Biochemist: Our starting design is a nanobody against a bacterial acetyltransferase of the GNAT family.

The target sequence is MIRNVLNGKEAYAVCLKEDGKAIGAIELKLNGHTDMTDQDDECEMGYWLGKPFWGRGIMPEAVKEMLRHAFEDCGMRKVWISYYEGNIKSKRVQEKCGFKYQWKTQDVDVPLMHEKRTGNVSLMTREDWLSGK

The nanobody sequence is QVQLQESGGGLVQAGGSLRLSCTTSGRTDDIFIMSWFRQAPGEEREFVGAIILSFDLAYYADSVKGRFTISRDNAKNTFYLQMNSLKTEDTAVYYCAAKDFYGFNFDDEARYWGQGTQVTVSS

Structure prediction before any mutation:
Amino acid sequence: MIRNVLNGKEAYAVCLKEDGKAIGAIELKLNGHTDMTDQDDECEMGYWLGKPFWGRGIMPEAVKEMLRHAFEDCGMRKVWISYYEGNIKSKRVQEKCGFKYQWKTQDVDVPLMHEKRTGNVSLMTREDWLSGK
Amino acid sequence: QVQLQESGGGLVQAGGSLRLSCTTSGRTDDIFIMSWFRQAPGEEREFVGAIILSFDLAYYADSVKGRFTISRDNAKNTFYLQMNSLKTEDTAVYYCAAKDFYGFNFDDEARYWGQGTQVTVSS
Repeated sequence: MIRNVLNGKEAYAVCLKEDGKAIGAIELKLNGHTDMTDQDDECEMGYWLGKPFWGRGIMPEAVKEMLRHAFEDCGMRKVWISYYEGNIKSKRVQEKCGFKYQWKTQDVDVPLMHEKRTGNVSLMTREDWLSGK
Repeated sequence: QVQLQESGGGLVQAGGSLRLSCTTSGRTDDIFIMSWFRQAPGEEREFVGAIILSFDLAYYADSVKGRFTISRDNAKNTFYLQMNSLKTEDTAVYYCAAKDFYGFNFDDEARYWGQGTQVTVSS
């Protein structure tokens, strides 16, 4: 993975082993660069994977490695993550990685598409991570 | 609040080129991916391509790969879609979209959308 650390973000490209082609990304937002928290020892994780590569276990593997990095290398106490209601694949990824559901966010207005979306917030704590989660 | 504004659409002959712009304003530090989509009359919205901002890495739909290029100018808060070797099938309203940290998506997870710009490719 290619690392980029800029303005309190740690970002990694998810690449195919065979040719190094970038197929997705995963990122930690640290030190007040997220709306989830204002605590310096908490961060938010976000990820994206190209649709042709879904369903191969790629993103759960990448998320678990980023959790290890967040807790063990960056000293984070909590990692926050979100998904829009109805996004079953992201829900599964978060559940497989041990995130625990916390609450729903207020509806997010997407005016041009004439829709509102509910966000779901989940959390992984350092304590849960260390106990083998 | 992120606001997106497309520009640069118009009429062009097949085989020609056109560059679309997407200017961003407001709070942009939560944006993870900038994407281009298009929608022809009577069809569903189609993914065209995306750029992952942390790496300036672009990914394209097979239908446009090798013909379209996404780039950005950070100083102007502007993203571009360079469209070359245009075909009549490329006729559509083109939208730029911004993805924040909410899960996987190409099509249905982008939070912010521009109003679109018409591209018409004549034979």

How does it sit on the target?

Structural biologist: It has no reliably predicted position. All structures and outcomes here come from modelling, without experimental testing. Residues are numbered sequentially along each chain, not by an antibody scheme.

Biochemist: What does mutating phenylalanine 55 to leucine in CDR2 do?

Structural biologist: It outperforms the start in silico and becomes the current lead. The nanobody now adopts a defined pose, with Leu55 against the target's strand residues Ala11, Tyr12 and Ala13. A smaller aliphatic side chain may fit there more easily than a ring.

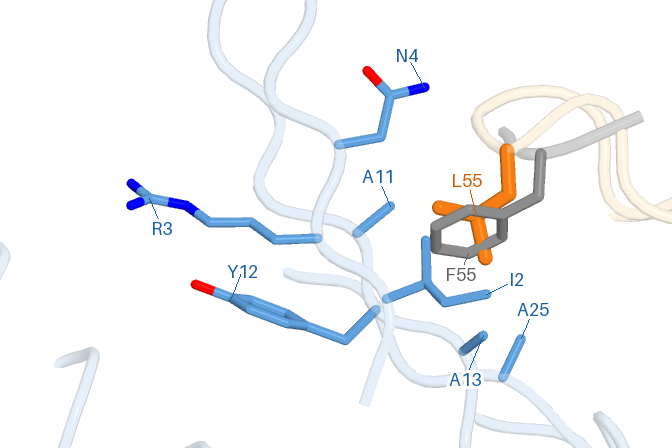
Phenylalanine 55 to leucine beside target Ala11, Tyr12 and Ala13, with the old side chain gray, the new orange and target residues blue. Throughout, dashed lines are the polar contacts of just the one model drawn; a bond that most other predictions lack is treated as absent in the text.

Biochemist: And phenylalanine 106 to glycine with aspartate 107 to glutamate, in CDR3?

Structural biologist: This variant is predicted to bind better, and both mutations carry forward. Position 106 gives up its packing against target Trp54 and Lys89. However, where Asp107 only grazes target Lys51, the longer glutamate rests against it and hydrogen-bonds to its backbone. Either mutation could be responsible.

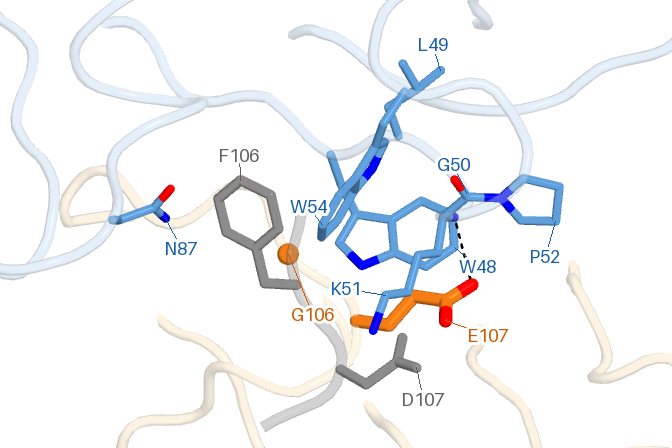
Phenylalanine 106 to glycine and aspartate 107 to glutamate, near target Lys51 and Trp54.

Biochemist: What about glutamate 109 to threonine and arginine 111 to isoleucine, also in CDR3?

Structural biologist: They come out far behind in the prediction. In the current lead, Glu109 hydrogen-bonds to target Asn87 and Arg111 leans on target Val108. Shorter, branched replacements might not reach, but the variant has no dependable pose to inspect.

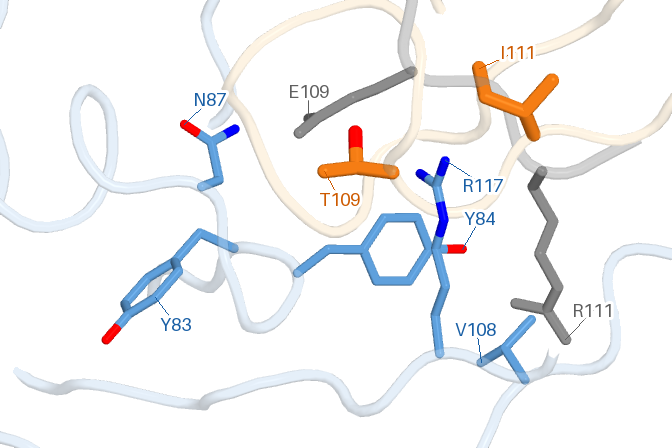
Glutamate 109 to threonine and arginine 111 to isoleucine, overlaid on the earlier pose near target Asn87 and Val108.

Biochemist: How does serine 54 to aspartate fare in CDR2?

Structural biologist: It comes out about level, so serine stays. Serine's hydrogen bond to target Glu27 gives way to a salt bridge with target Lys9. The new negative charge also sits near Glu27, so attraction and repulsion may cancel.

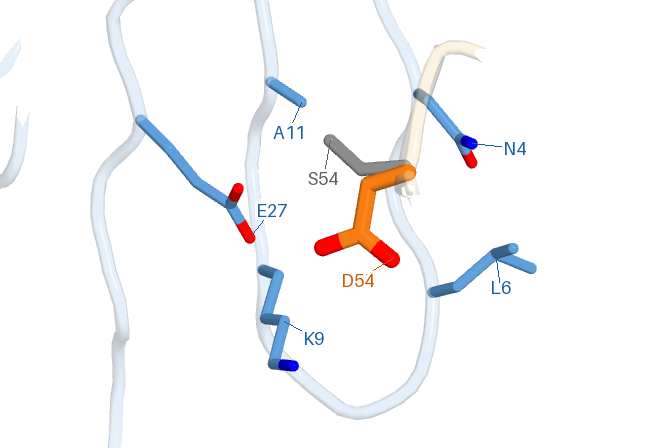
Serine 54 to aspartate, with target Lys9 and Glu27.

Biochemist: And aspartate 30 to leucine in CDR1, with phenylalanine 101 to serine in CDR3?

Structural biologist: The pair underperforms in silico. Leu30 keeps a backbone hydrogen bond to target Lys29 but loses the salt bridge. Phe101 spreads over target Glu27, Lys29, Glu44, Met45 and Gly46, whereas serine reaches only Lys29 and Glu44. Both losses plausibly matter.

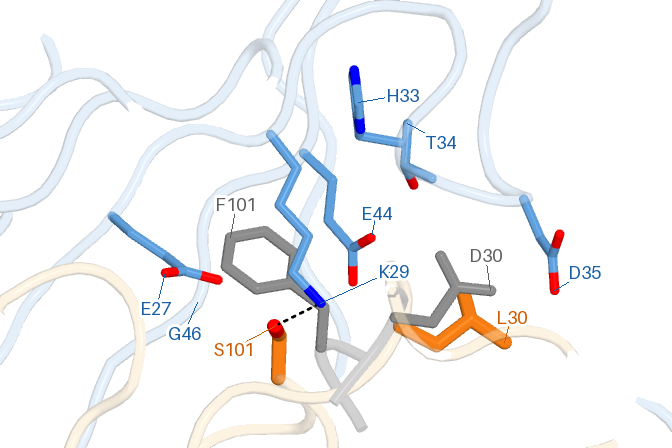
Aspartate 30 to leucine and phenylalanine 101 to serine, near target Lys29 and Glu44.

Biochemist: What of glycine 103 to lysine with phenylalanine 104 to alanine, in CDR3?

Structural biologist: Predicted binding is essentially unchanged, and neither is kept. Gly103 makes little contact, while lysine takes over Phe104's packing against target Tyr84. Ala104 meets target Tyr47, and its backbone hydrogen-bonds to target Ser82 and Ser90. This rearrangement may offset the missing ring.

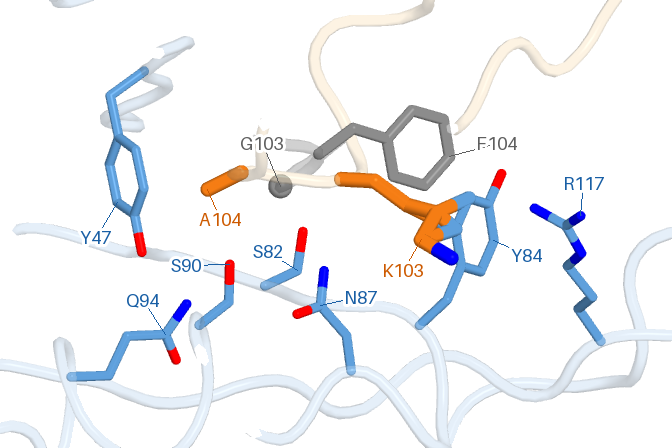
Glycine 103 to lysine and phenylalanine 104 to alanine, among target Tyr47, Ser82 and Tyr84.

Biochemist: Suppose we change serine 54 to arginine and, in CDR3, tyrosine 102 to serine?

Structural biologist: That variant is predicted to bind worse. Arg54 forms a salt bridge with target Glu27 but approaches the target's positive Lys9. Ser102 loses tyrosine's packing on target Ser82 and Gly119 and its hydrogen bond to target Thr105. Binder Tyr95 also leaves target Leu112.

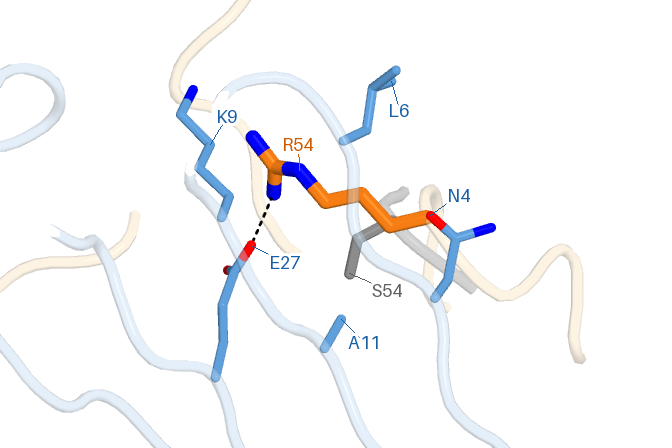
Serine 54 to arginine, with target Lys9 and Glu27.

Biochemist: And leucine 55 to tyrosine with tyrosine 59 to leucine, both in CDR2?

Structural biologist: They underperform by a wide margin in silico, leaving no credible placement. In the current lead, Leu55 covers the target strand around Tyr12, and Tyr59 lies against target Trp48, Gly50 and Phe53. The swap may crowd the first patch and underfill the second.

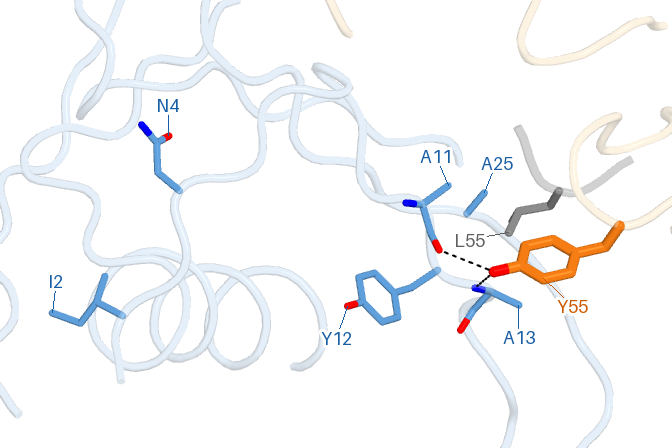
Leucine 55 to tyrosine, beside target Ala11, Tyr12 and Ala13.

Biochemist: How about leucine 55 to valine with glycine 103 to methionine?

Structural biologist: This comes out behind in the prediction. Valine retains leucine's partners and adds target Ala25, while methionine settles against target Tyr83 and Tyr84. The binder's framework Phe47, however, loses target Trp48, so local gains may carry a cost elsewhere.

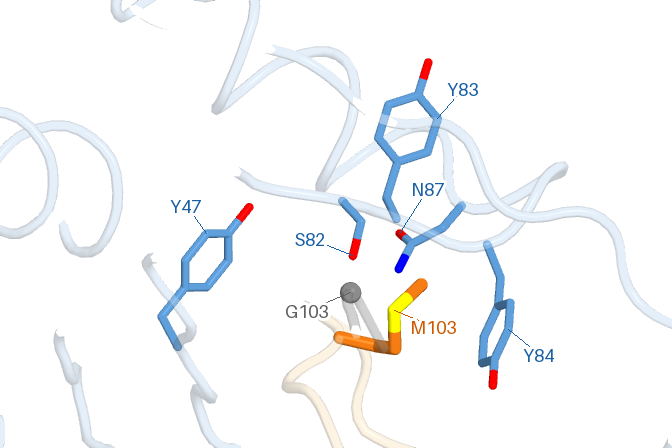
Glycine 103 to methionine near target Tyr83 and Tyr84, with the old binder overlaid on the new pose.

Biochemist: What about phenylalanine 101 to glutamate with glycine 103 to asparagine?

Structural biologist: Predicted binding is far worse, and no trustworthy pose emerges. Glutamate would replace a well-packed ring with negative charge near target Glu27 and Glu44. That seems unfavorable, though asparagine may contribute too.

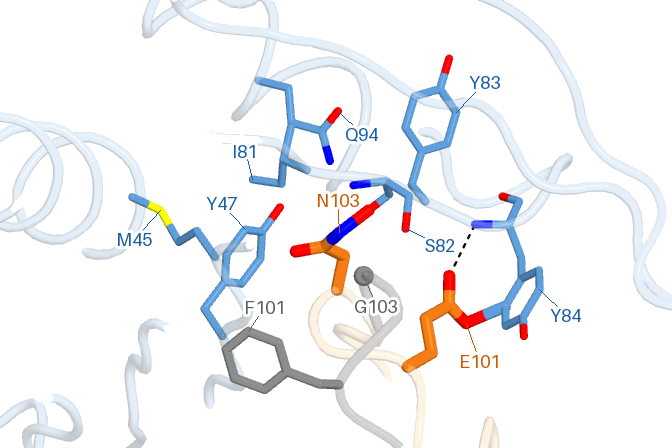
Phenylalanine 101 to glutamate and glycine 103 to asparagine, with target Met45, Tyr47 and Ser82.

Biochemist: And isoleucine 52 to tyrosine in CDR2, with glycine 103 to phenylalanine?

Structural biologist: The variant underperforms in silico. Ile52 contacts target Ala25; tyrosine adds target Ala11, Trp48 and a hydrogen bond to Glu27. Phe103 reaches target Tyr84, Val108 and Gly119. Yet binder Phe47 and Lys99 both lose target Trp48, suggesting that the added bulk disturbs existing packing.

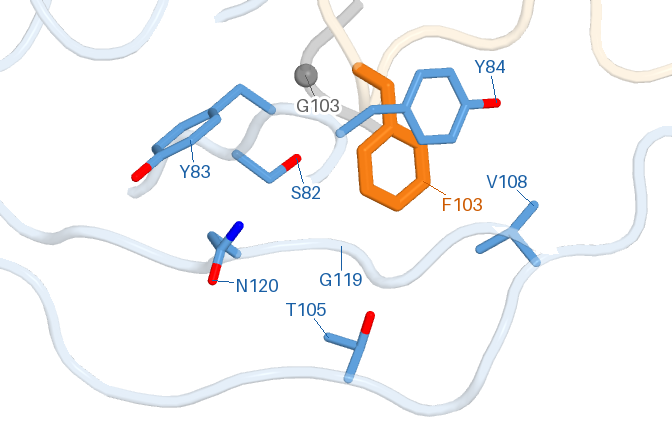
Glycine 103 to phenylalanine, near target Tyr84, Val108 and Gly119.

Biochemist: What happens with isoleucine 33 to valine in CDR1 and alanine 110 to tyrosine in CDR3?

Structural biologist: They come out ahead in the prediction and join the current lead. Valine preserves isoleucine's contact with target Trp48. Ala110 has no consistent partner, whereas tyrosine hydrogen-bonds to that same tryptophan, and binder Tyr59 gains target Ile23. Fuller engagement of Trp48 may help, although neither mutation is assessed alone.

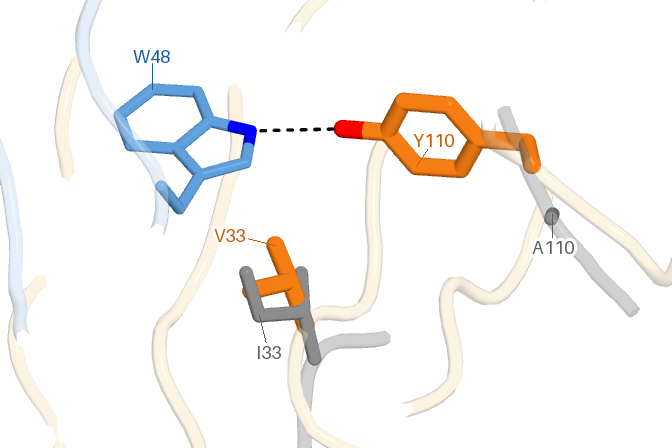
Isoleucine 33 to valine and alanine 110 to tyrosine, around target Trp48.

Biochemist: And phenylalanine 101 to proline with phenylalanine 104 to serine?

Structural biologist: That pair is predicted to bind worse. Of Phe101's partners, proline keeps only target Glu44. Phe104 in the current lead nestles among target Tyr47, Met59, Ser90 and Val93, while serine meets just Gly46 and Tyr47. A new salt bridge from binder Arg27 to target Asp35 apparently cannot compensate.

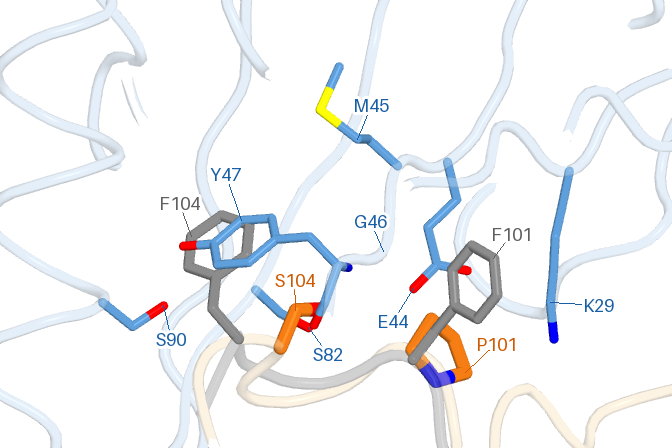
Phenylalanine 101 to proline and phenylalanine 104 to serine, near target Glu44 and Tyr47.

Biochemist: How do tyrosine 102 to glutamine and asparagine 105 to glycine fare in CDR3?

Structural biologist: The variant outperforms the current lead in silico and replaces it. Glutamine keeps target Ser82, Tyr83 and Tyr84 but loses Gly119. Asn105 rests on target Trp54, which glycine merely brushes, and binder Phe104 gains target Lys89. These contacts don't clearly explain the improvement.

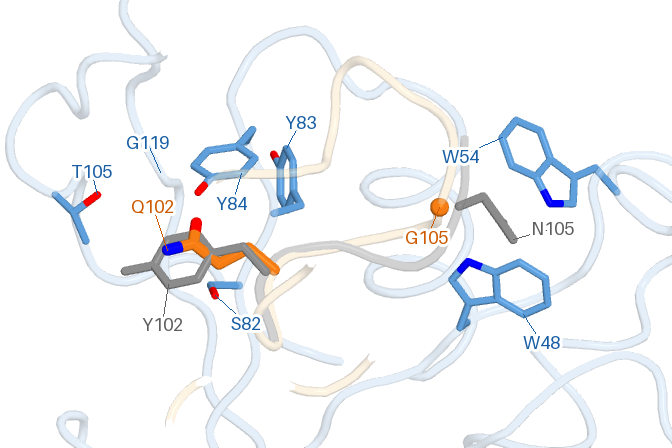
Tyrosine 102 to glutamine and asparagine 105 to glycine, with target Trp54, Ser82 and Tyr84.

Biochemist: What about serine 54 to arginine with phenylalanine 104 to serine?

Structural biologist: It falls behind in the prediction. Arginine again trades a hydrogen bond for a salt bridge to target Glu27. Ser104 retains target Tyr47 and the backbone bond to Ser90, but loses Leu49, Trp54, Met59, Lys89 and Val93. Vacating that largely hydrophobic pocket is a plausible cost.

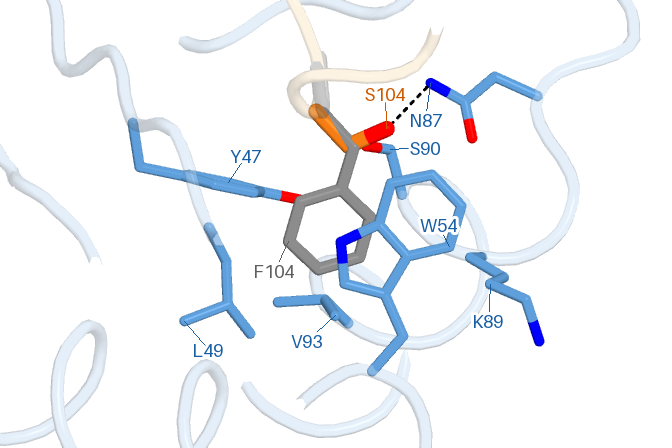
Phenylalanine 104 to serine, among target Tyr47, Leu49, Trp54 and Val93.

Biochemist: And glycine 103 to isoleucine with phenylalanine 104 to serine?

Structural biologist: Modelled binding is worse. Isoleucine lies against target Tyr83 and Tyr84, and glycine's backbone bond to target Ser82 passes to Ser104. Despite new hydrogen bonds, most of Phe104's pocket contacts disappear, as does binder Asp100's bond to target Tyr84.

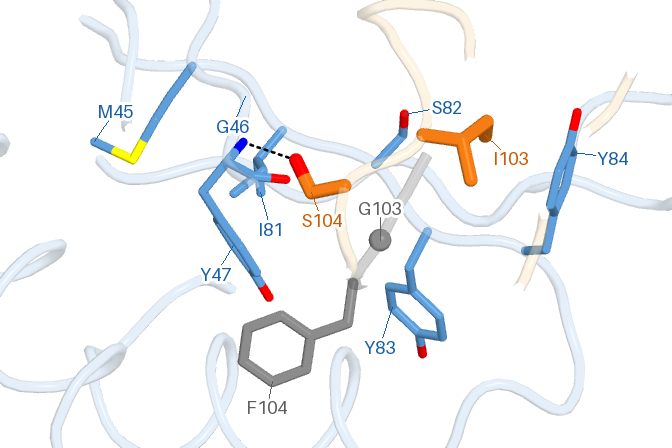
Glycine 103 to isoleucine and phenylalanine 104 to serine near target Tyr47 and Ser82, with the old binder overlaid on the new pose.

Biochemist: Which design is best overall?

Structural biologist: The one carrying Val33, Leu55, Gln102, Gly105, Gly106, Glu107 and Tyr110. It is predicted to bind far better than the start, with moderate confidence in its interface.

Its sequence is QVQLQESGGGLVQAGGSLRLSCTTSGRTDDIFVMSWFRQAPGEEREFVGAIILSLDLAYYADSVKGRFTISRDNAKNTFYLQMNSLKTEDTAVYYCAAKDFQGFGGEDEYRYWGQGTQVTVSS

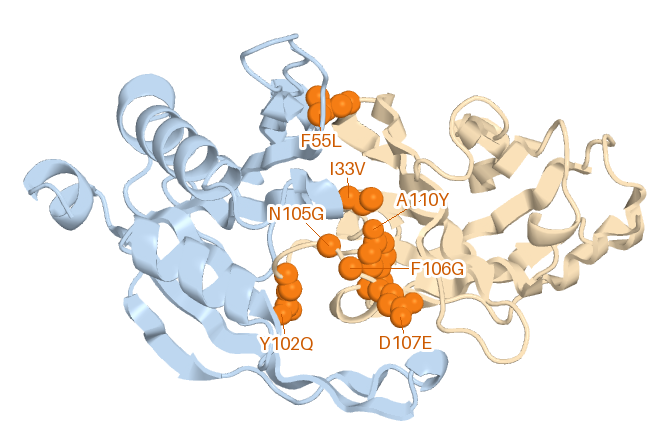
The whole final complex, with the target pale blue, the binder pale orange and side chains that differ from the start as orange spheres.

Biochemist: So what does this target want from a binder?

Structural biologist: The predictions favor leucine at binder position 55, against target Ala11 to Ala13, the only gain traced to a single mutation. They favor surrounding target Trp48 with binder Val33, Phe47, Tyr59, Lys99 and a hydrogen-bonding Tyr110. In CDR3, they favor Phe101 across the target's strands and Phe104 in the hydrophobic pocket, although alanine at 104 is tolerated alongside Lys103 in an earlier lead. Glutamine suffices at 102, glycines suit 103, 105 and 106, and long side chains at 107, 109 and 111 appear useful for reach.

The cautions rest on paired mutations, so they are tentative: avoid losing the rings at 59 and 101, placing serine at 104, or adding bulk at 52 and 103 that disrupts packing on target Trp48. Neither charge at binder position 54 shows a predicted advantage over serine, perhaps because target Lys9 and Glu27 both lie close.